Researcher: The target is an ester cyclase from Tabrizicola sp. TH137: MRIFYETFNQNDPNLLDQIIAEDWVHIPAGQGEEPGREGFKKMIPGFAATFADGNLVIEDIVQEGNKVAVRSTYTAKQIGPFAGFPAKGREFTIMTIDIHEFNEEGMVQTTWHLEDWLGGLFQMGAFEQ

The starting nanobody, numbered sequentially along its chain, is: QVQLQESGGGSVQPGGSLTLSCAASGYTFSKYSMGWFRQAPGKENEGVAAITSSDGTTTYADSVKGRFTISRDNAKDTVYLRMNSLKPEDTAIYYCASDFVALLSPRTYDYWGQGTQVTVSS

Predicted complex (target, then binder):
Amino acid sequence: MRIFYETFNQNDPNLLDQIIAEDWVHIPAGQGEEPGREGFKKMIPGFAATFADGNLVIEDIVQEGNKVAVRSTYTAKQIGPFAGFPAKGREFTIMTIDIHEFNEEGMVQTTWHLEDWLGGLFQMGAFEQ
Amino acid sequence: QVQLQESGGGSVQPGGSLTLSCAASGYTFSKYSMGWFRQAPGKENEGVAAITSSDGTTTYADSVKGRFTISRDNAKDTVYLRMNSLKPEDTAIYYCASDFVALLSPRTYDYWGQGTQVTVSS
Repeated sequence: MRIFYETFNQNDPNLLDQIIAEDWVHIPAGQGEEPGREGFKKMIPGFAATFADGNLVIEDIVQEGNKVAVRSTYTAKQIGPFAGFPAKGREFTIMTIDIHEFNEEGMVQTTWHLEDWLGGLFQMGAFEQ
Repeated sequence: QVQLQESGGGSVQPGGSLTLSCAASGYTFSKYSMGWFRQAPGKENEGVAAITSSDGTTTYADSVKGRFTISRDNAKDTVYLRMNSLKPEDTAIYYCASDFVALLSPRTYDYWGQGTQVTVSS
């Protein structure tokens, strides 16, 4: 499970080959994200260009059967445009939650996710005059 | 450094019993789920049993249900596999493994022990 989160900490999309299925479903998909594992891997360089010093830390895990909920903390510094707002070089810390569903082969088949990007945008100064 | 060390393997006759132990060190054991896996000659590594860190919920492969019991002792940083009614088909190298998630798939586990041999023969 840790490998999914290390993908973002190491900015290494090829780590996803070890943990998510080729036809993995990302819910919701990001704007412009192509379907499947390869589509998500293409989004990672843009994320790395937007946020420096990213550190995604698993805080808590709850499992029932093949579904796993992961609560994490993401800390980074905005260095590129995000959500239509220019970078002000500010650090932010947000909570993230993922629910992963594993298939019978032990790969993640579906991930539902939510990040506190609204809280992050306030910390990044997006709404300041 | 995370270390997992299995013990308790050996040779037994069909119908016999063994208990395997796996001592963990180098991390906070109580935050990690544990699994037992086995690999017989010429076969793929397969999940045998797993136990969650959160509430101790157990999962077993169909081939061992009712015969094997996984348990954990967080005070001793140790996971156990009690194996009863052993069959020749249970002959394999047994590995303990550790991850945040308790699944029977070997690919999800980050940390692995060295293995202990279990042989069931007349």

Modeller: All structures and binding outcomes here are computed predictions, not measurements.

Researcher: Is the V101I/A102H design a stronger or weaker binder than the starting one?

Modeller: Much weaker, by prediction. In the binder's CDR3, V101 rests against target M1, V68 and F102, while A102 makes a backbone hydrogen bond to target Q63. The variant has no reliable pose. Both replacements add bulk, so crowding is plausible, but either could be responsible.

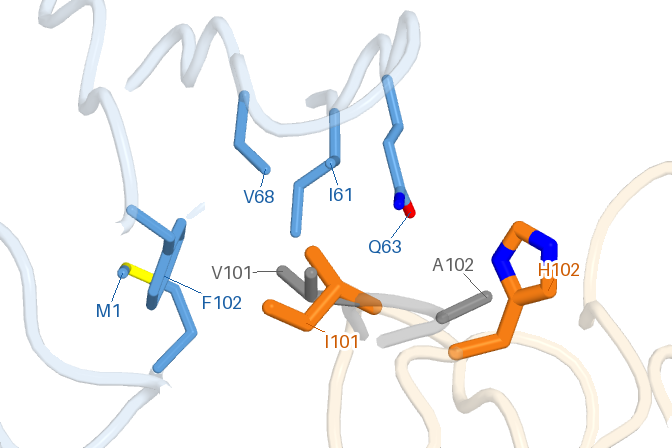
V101I/A102H near target M1, Q63, V68 and F102, with old side chains gray, new ones orange and target residues blue. Each close-up shows one of several predicted models, with close polar atoms joined by dashes; the text follows the consensus of the predictions, so the two can differ.

Researcher: Evaluate S105G/D110N: better binder, worse binder, or equivalent?

Modeller: A far worse predicted binder, with no dependable placement. In CDR3, S105 hydrogen-bonds to the backbone of target E105, and D110 forms a salt bridge with target R2. Glycine removes the hydroxyl and adds flexibility. Asparagine keeps aspartate's shape but lacks the charge that suits arginine.

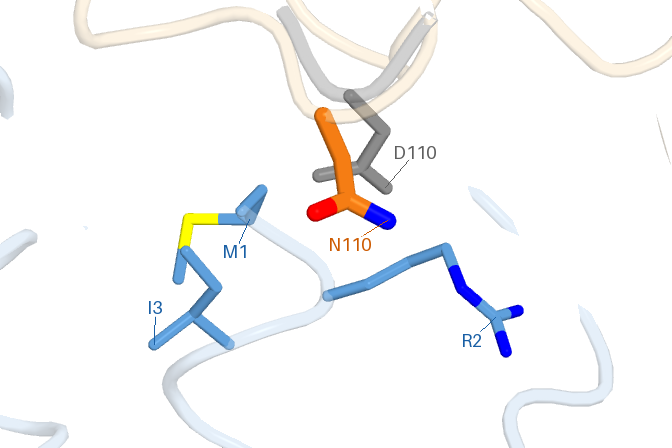
D110N beside target M1, R2 and I3.

Researcher: What outcome would you anticipate from D99S/A102T?

Modeller: A steep decline in predicted binding. In the starting CDR3, D99 hydrogen-bonds to the backbone of target M1, and A102 bonds to target Q63. Serine shortens the first side chain, and threonine adds a branch close to the backbone at the second. The pose becomes too uncertain to show which matters.

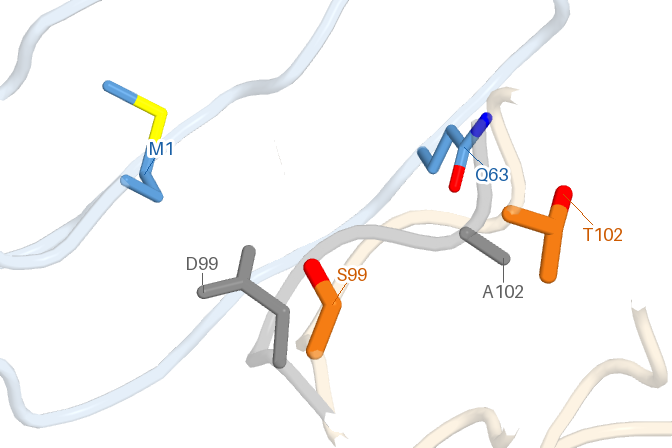
D99S/A102T with target M1 and Q63.

Researcher: Does D99W/R107T impair binding?

Modeller: Yes, predicted binding is severely impaired, and no convincing complex emerges. R107, in the binder's CDR3, hydrogen-bonds to the backbone of target E105 and lies along target G106 and M107. Threonine probably cannot span that distance, while tryptophan puts a large ring where D99 meets target M1.

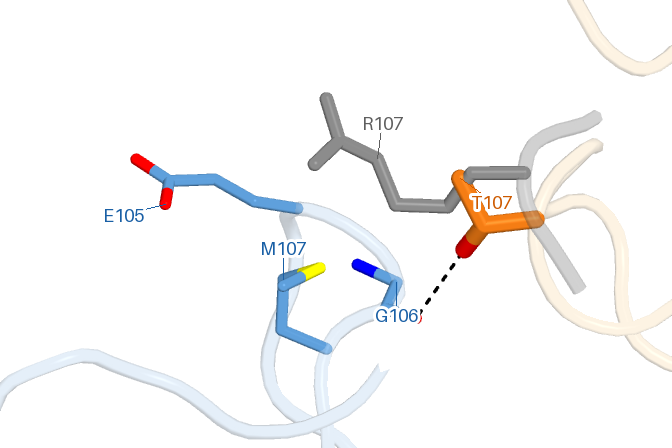
R107T near target E105, G106 and M107.

Researcher: Would F100W/S105R disrupt binding?

Modeller: Yes, binding is predicted to suffer. The binder's F100, also in CDR3, sits against target I58 and I61, a hydrophobic surface well suited to an aromatic ring. Tryptophan enlarges that ring, and arginine replaces the small serine bonded to target E105. Without a trustworthy pose, I cannot separate their effects.

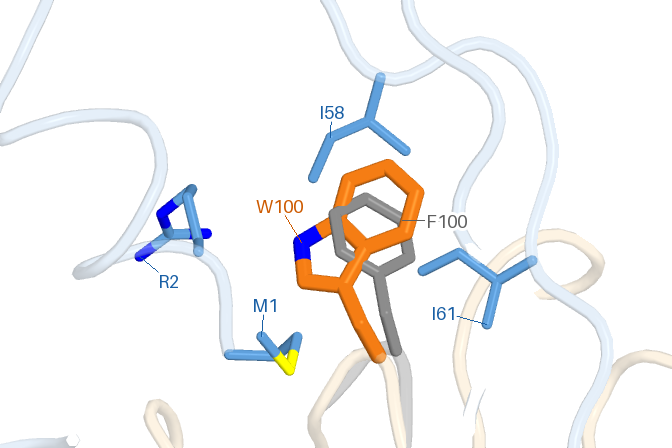
F100W with target M1, R2, I58 and I61.

Researcher: Is S105K/T108N stronger or weaker than the running best?

Modeller: Stronger in the prediction, so it becomes the running best. Binder K105 gives up serine's bond to target E105 and leans on target G106. Nearby in CDR3, T108 has a backbone-to-backbone bond with target M1 and touches target F102 and G106; N108 instead lies against G106 and hydrogen-bonds to its backbone. An amide suits exposed backbone, and lysine may complement the acidic target E104 and E105, though no salt bridge appears. The gain belongs to the pair.

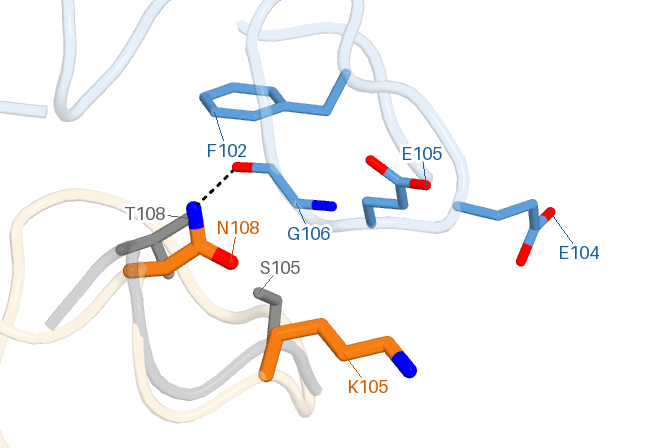
S105K/T108N beside target F102, E104, E105 and G106.

Researcher: How does S54Y/R107N rate: better, worse or equivalent?

Modeller: Worse, as modelled. In CDR2, S54 only grazes target I61, V62 and Q63, whereas tyrosine lies against V62 and Q63 and bonds to the Q63 backbone. Binder N107 bonds to the target G106 backbone but loses arginine's bond to E105 and its packing along G106 and M107. That loss may outweigh the new contacts.

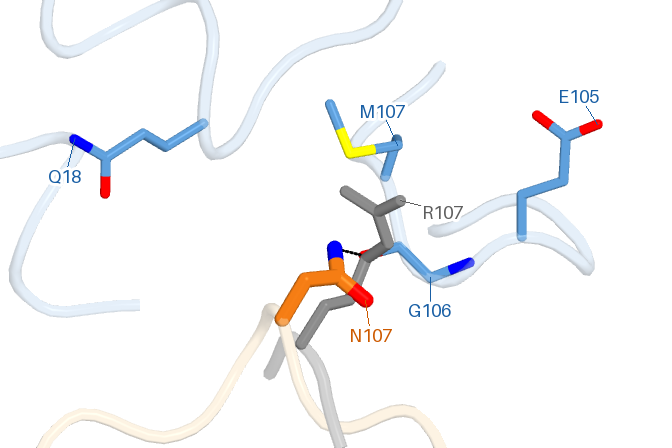
R107N with target Q18, E105, G106 and M107.

Researcher: What would you expect from V101Y/D110L?

Modeller: A large predicted decline, with no credible docking. Tyrosine may be too big for the place binder V101 occupies among target M1, V68 and F102. Leucine cannot reproduce the salt bridge from binder D110 to target R2.

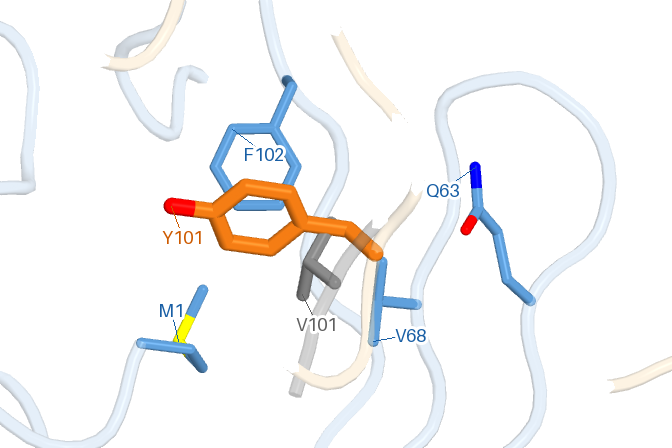
V101Y among target M1, Q63, V68 and F102.

Researcher: Is binding impaired by S54I/Y111D?

Modeller: Yes, the prediction is weaker. Binder I54 turns serine's glancing touch into packing on target I61. At the end of CDR3, Y111 hydrogen-bonds to target R2, and D111 makes a salt bridge there instead. Both look chemically reasonable, so the contacts do not explain the decline.

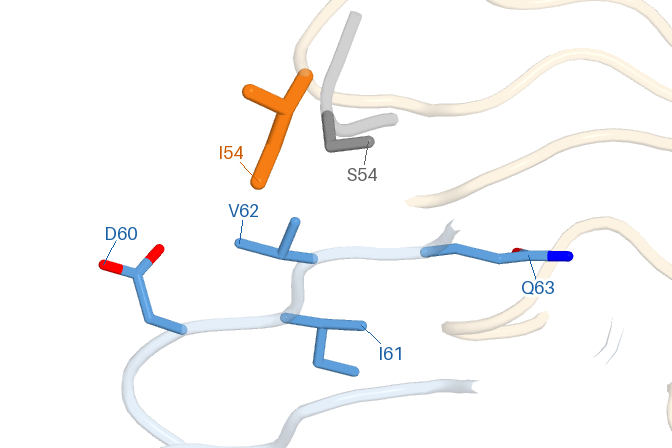
S54I beside target D60, I61, V62 and Q63.

Researcher: Would S33A/Y111Q disrupt binding?

Modeller: Yes, modelled binding drops. Neither serine nor alanine at CDR1 position 33 keeps steady contact with the target. Binder Q111 merely brushes target R2, losing tyrosine's hydrogen bond. Elsewhere, binder Y32, D99 and F100 gain packing on target I61, M1 and Y5 respectively, which apparently does not compensate.

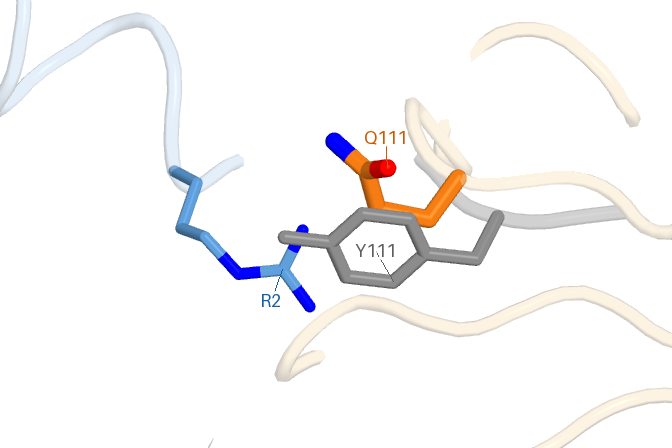
Y111Q next to target R2.

Researcher: Does K31R/T57S make a stronger or weaker binder?

Modeller: A stronger predicted binder, and both replacements carry forward. In CDR1, K31 has no steady target contact, but R31 hydrogen-bonds to the backbone of target I58. Arginine's long reach and hydrogen-bond donors suit an exposed strand. CDR2 position 57 makes no lasting contact as either residue, and binder K105 now also touches target E105. R31 is the likelier contributor, though it is not tested alone.

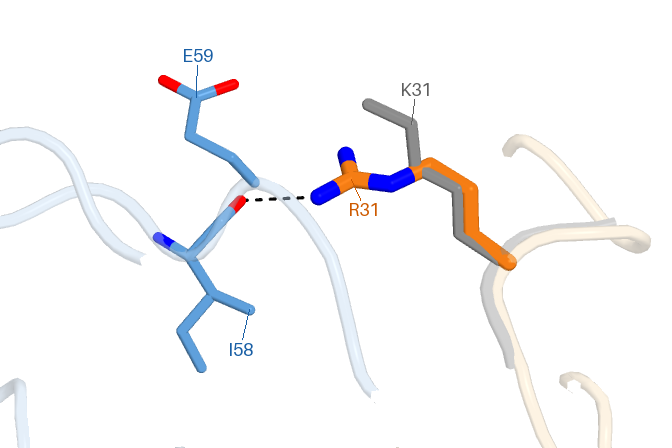
K31R with target I58 and E59.

Researcher: Evaluate S54V/K105N against the running best.

Modeller: It is a worse binder by prediction. Binder V54 loses even serine's faint contact with the target strand. N105 keeps the packing on target G106 and swaps lysine's packing on E105 for a bond to its backbone. Losing length and positive charge beside that acidic loop may hurt, but the valine could too.

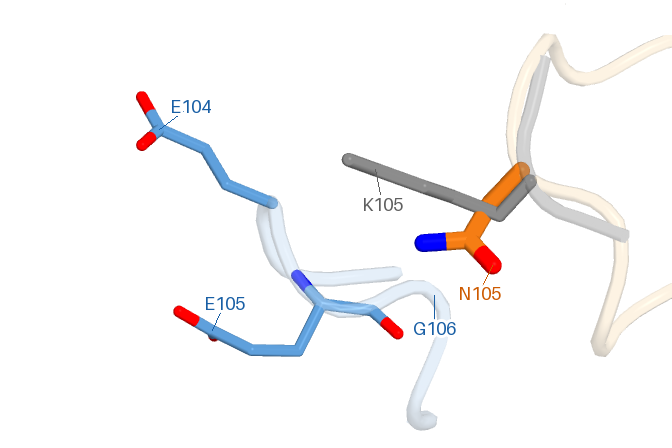
K105N near target E104, E105 and G106.

Researcher: What do you anticipate for D99F/Y111S?

Modeller: A sharp fall in expected binding, with no well-defined pose. Phenylalanine replaces the binder aspartate bonded to target M1 with a bulky ring, as tryptophan does earlier. Serine removes the ring of binder Y111, which in the running best only skims target R2. Crowding at position 99 is one possible cause.

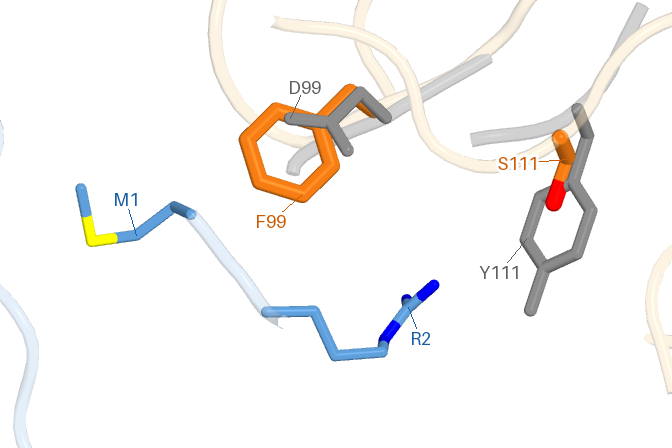
D99F/Y111S with target M1 and R2.

Researcher: Does A102H/N108S impair binding?

Modeller: Yes, heavily in the model, which cannot place the binder reliably. Serine may be too short to keep binder N108's bond to target G106. Histidine again enlarges binder A102, whose backbone bonds to target Q63. Every larger residue tried there accompanies a steep drop, suggesting little room, although each comes with another replacement.

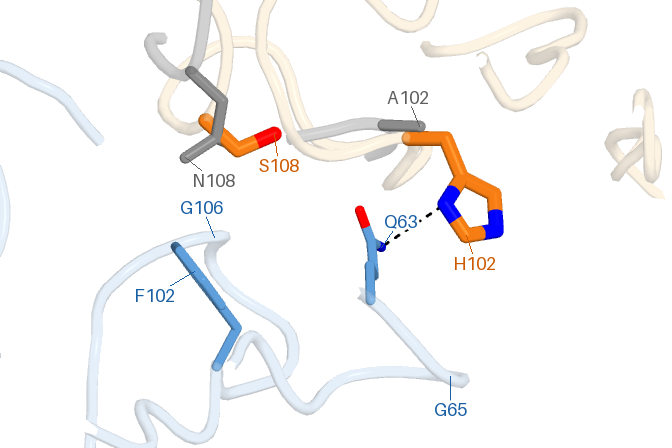
A102H/N108S near target Q63, G65, F102 and G106.

Researcher: Would R107G/D110Y disrupt binding?

Modeller: Yes, the predicted disruption is large. Binder G107 loses arginine's hold on target E105, G106 and M107 and just grazes Q18. Binder Y110 lies against target R2 and I3, without the salt bridge. Binder D99 gains a bond to the target R2 backbone, and N108 gains a backbone bond with target M1 while losing packing on G106. These shifts seem a poor substitute for the charged side chains.

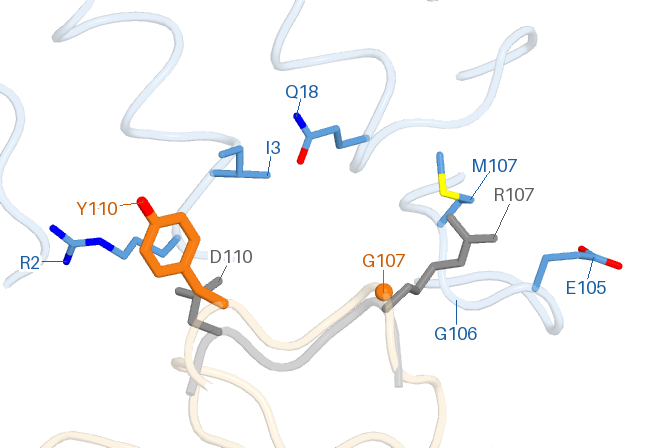
R107G/D110Y with target R2, I3, Q18, E105, G106 and M107.

Researcher: Is K105R/Y111I stronger or weaker than the running best?

Modeller: Far weaker, as computed. Binder R105 keeps lysine's packing on target E105 and G106 and adds a bond to the E104 backbone. Binder I111, like the tyrosine, scarcely meets target R2. These contacts do not account for the drop. Tyrosine might support the binder's own loop, but that is conjecture.

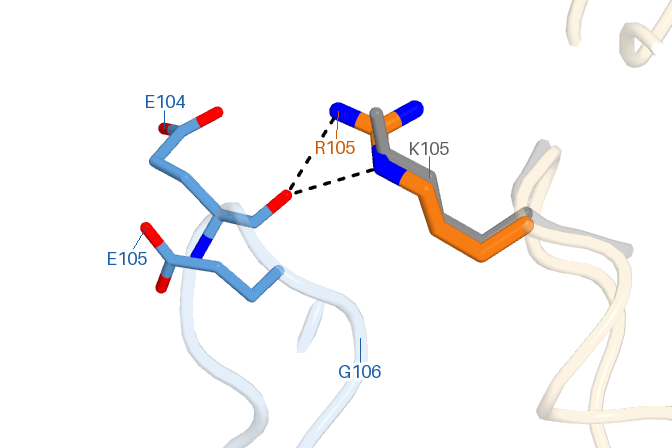
K105R beside target E104, E105 and G106.

Researcher: Evaluate D99G/F100Y: better, worse or equivalent?

Modeller: A better predicted binder, which becomes the running best. Binder G99 gives up the bond to target M1 and has no steady contact. Y100 keeps phenylalanine's packing on target R2, I58 and I61 and adds M1. Binder R31 and R107 gain bonds to the backbones of target E59 and Q18 respectively, and D110 packs on target R2, while N108 loses its packing on target G106.

So the aspartate's bond is dispensable in this combination. Glycine may allow a loop shape that serine and the aromatics do not, but its share cannot be separated from tyrosine's.

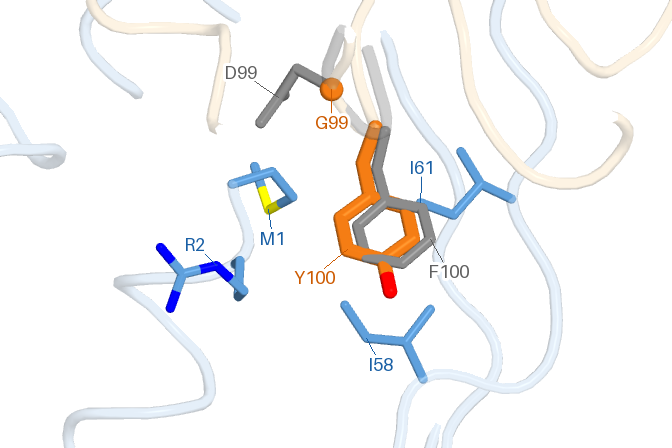
D99G/F100Y with target M1, R2, I58 and I61.

Researcher: What outcome would you expect from Y100N/L103V?

Modeller: A major predicted decline, leaving the binding position unresolved. Asparagine removes the binder ring that covers target M1, R2, I58 and I61. Valine shortens L103, the CDR3 residue resting on target F102. Both plausibly reduce hydrophobic contact.

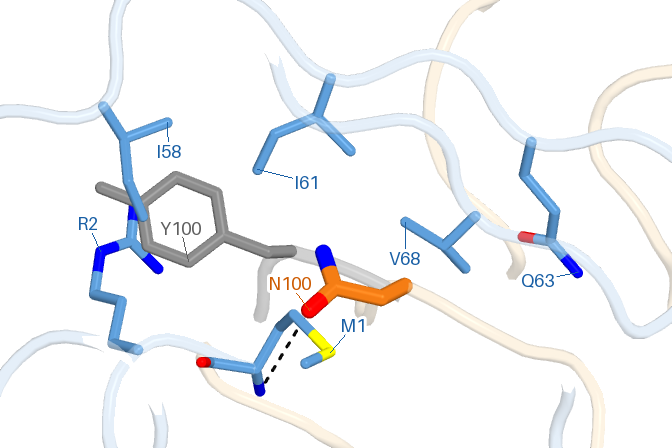
Y100N near target M1, R2, I58, I61, Q63 and V68.

Researcher: Which design is best overall?

Modeller: The one carrying K31R/T57S/D99G/F100Y/S105K/T108N. It is predicted to bind far better than the start, with a confidently modelled interface: QVQLQESGGGSVQPGGSLTLSCAASGYTFSRYSMGWFRQAPGKENEGVAAITSSDGSTTYADSVKGRFTISRDNAKDTVYLRMNSLKPEDTAIYYCASGYVALLKPRNYDYWGQGTQVTVSS

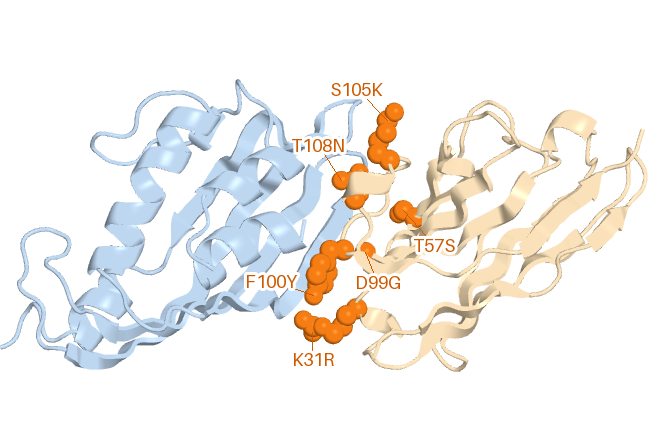
The whole final complex, with the target pale blue, the binder pale orange and side chains that differ from the start as orange spheres.

Researcher: What does this target want from a binder?

Modeller: The predictions favor a hydrophobic CDR3 center: Y100 over target M1, R2, I58 and I61, compact V101 against target M1, V68 and F102, and L103 on target F102. Flexible G99 and small A102 accompany them, the latter bonding through its backbone to target Q63.

Around that center, they favor polar side chains that reach target backbone: R31 to I58 and E59, R107 to Q18 and E105, and N108 to G106. Binder K105 lies along target E105 and G106, and acidic D110 pairs with target R2. In CDR2, T52 and S54 meet target Q63.

They disfavor bulk at binder positions 99, 101 and 102, shortening R107, neutralizing D110, and replacing S54 or Y111. Because all replacements come in pairs, these preferences are inferences, and an added contact alone does not assure better predicted binding.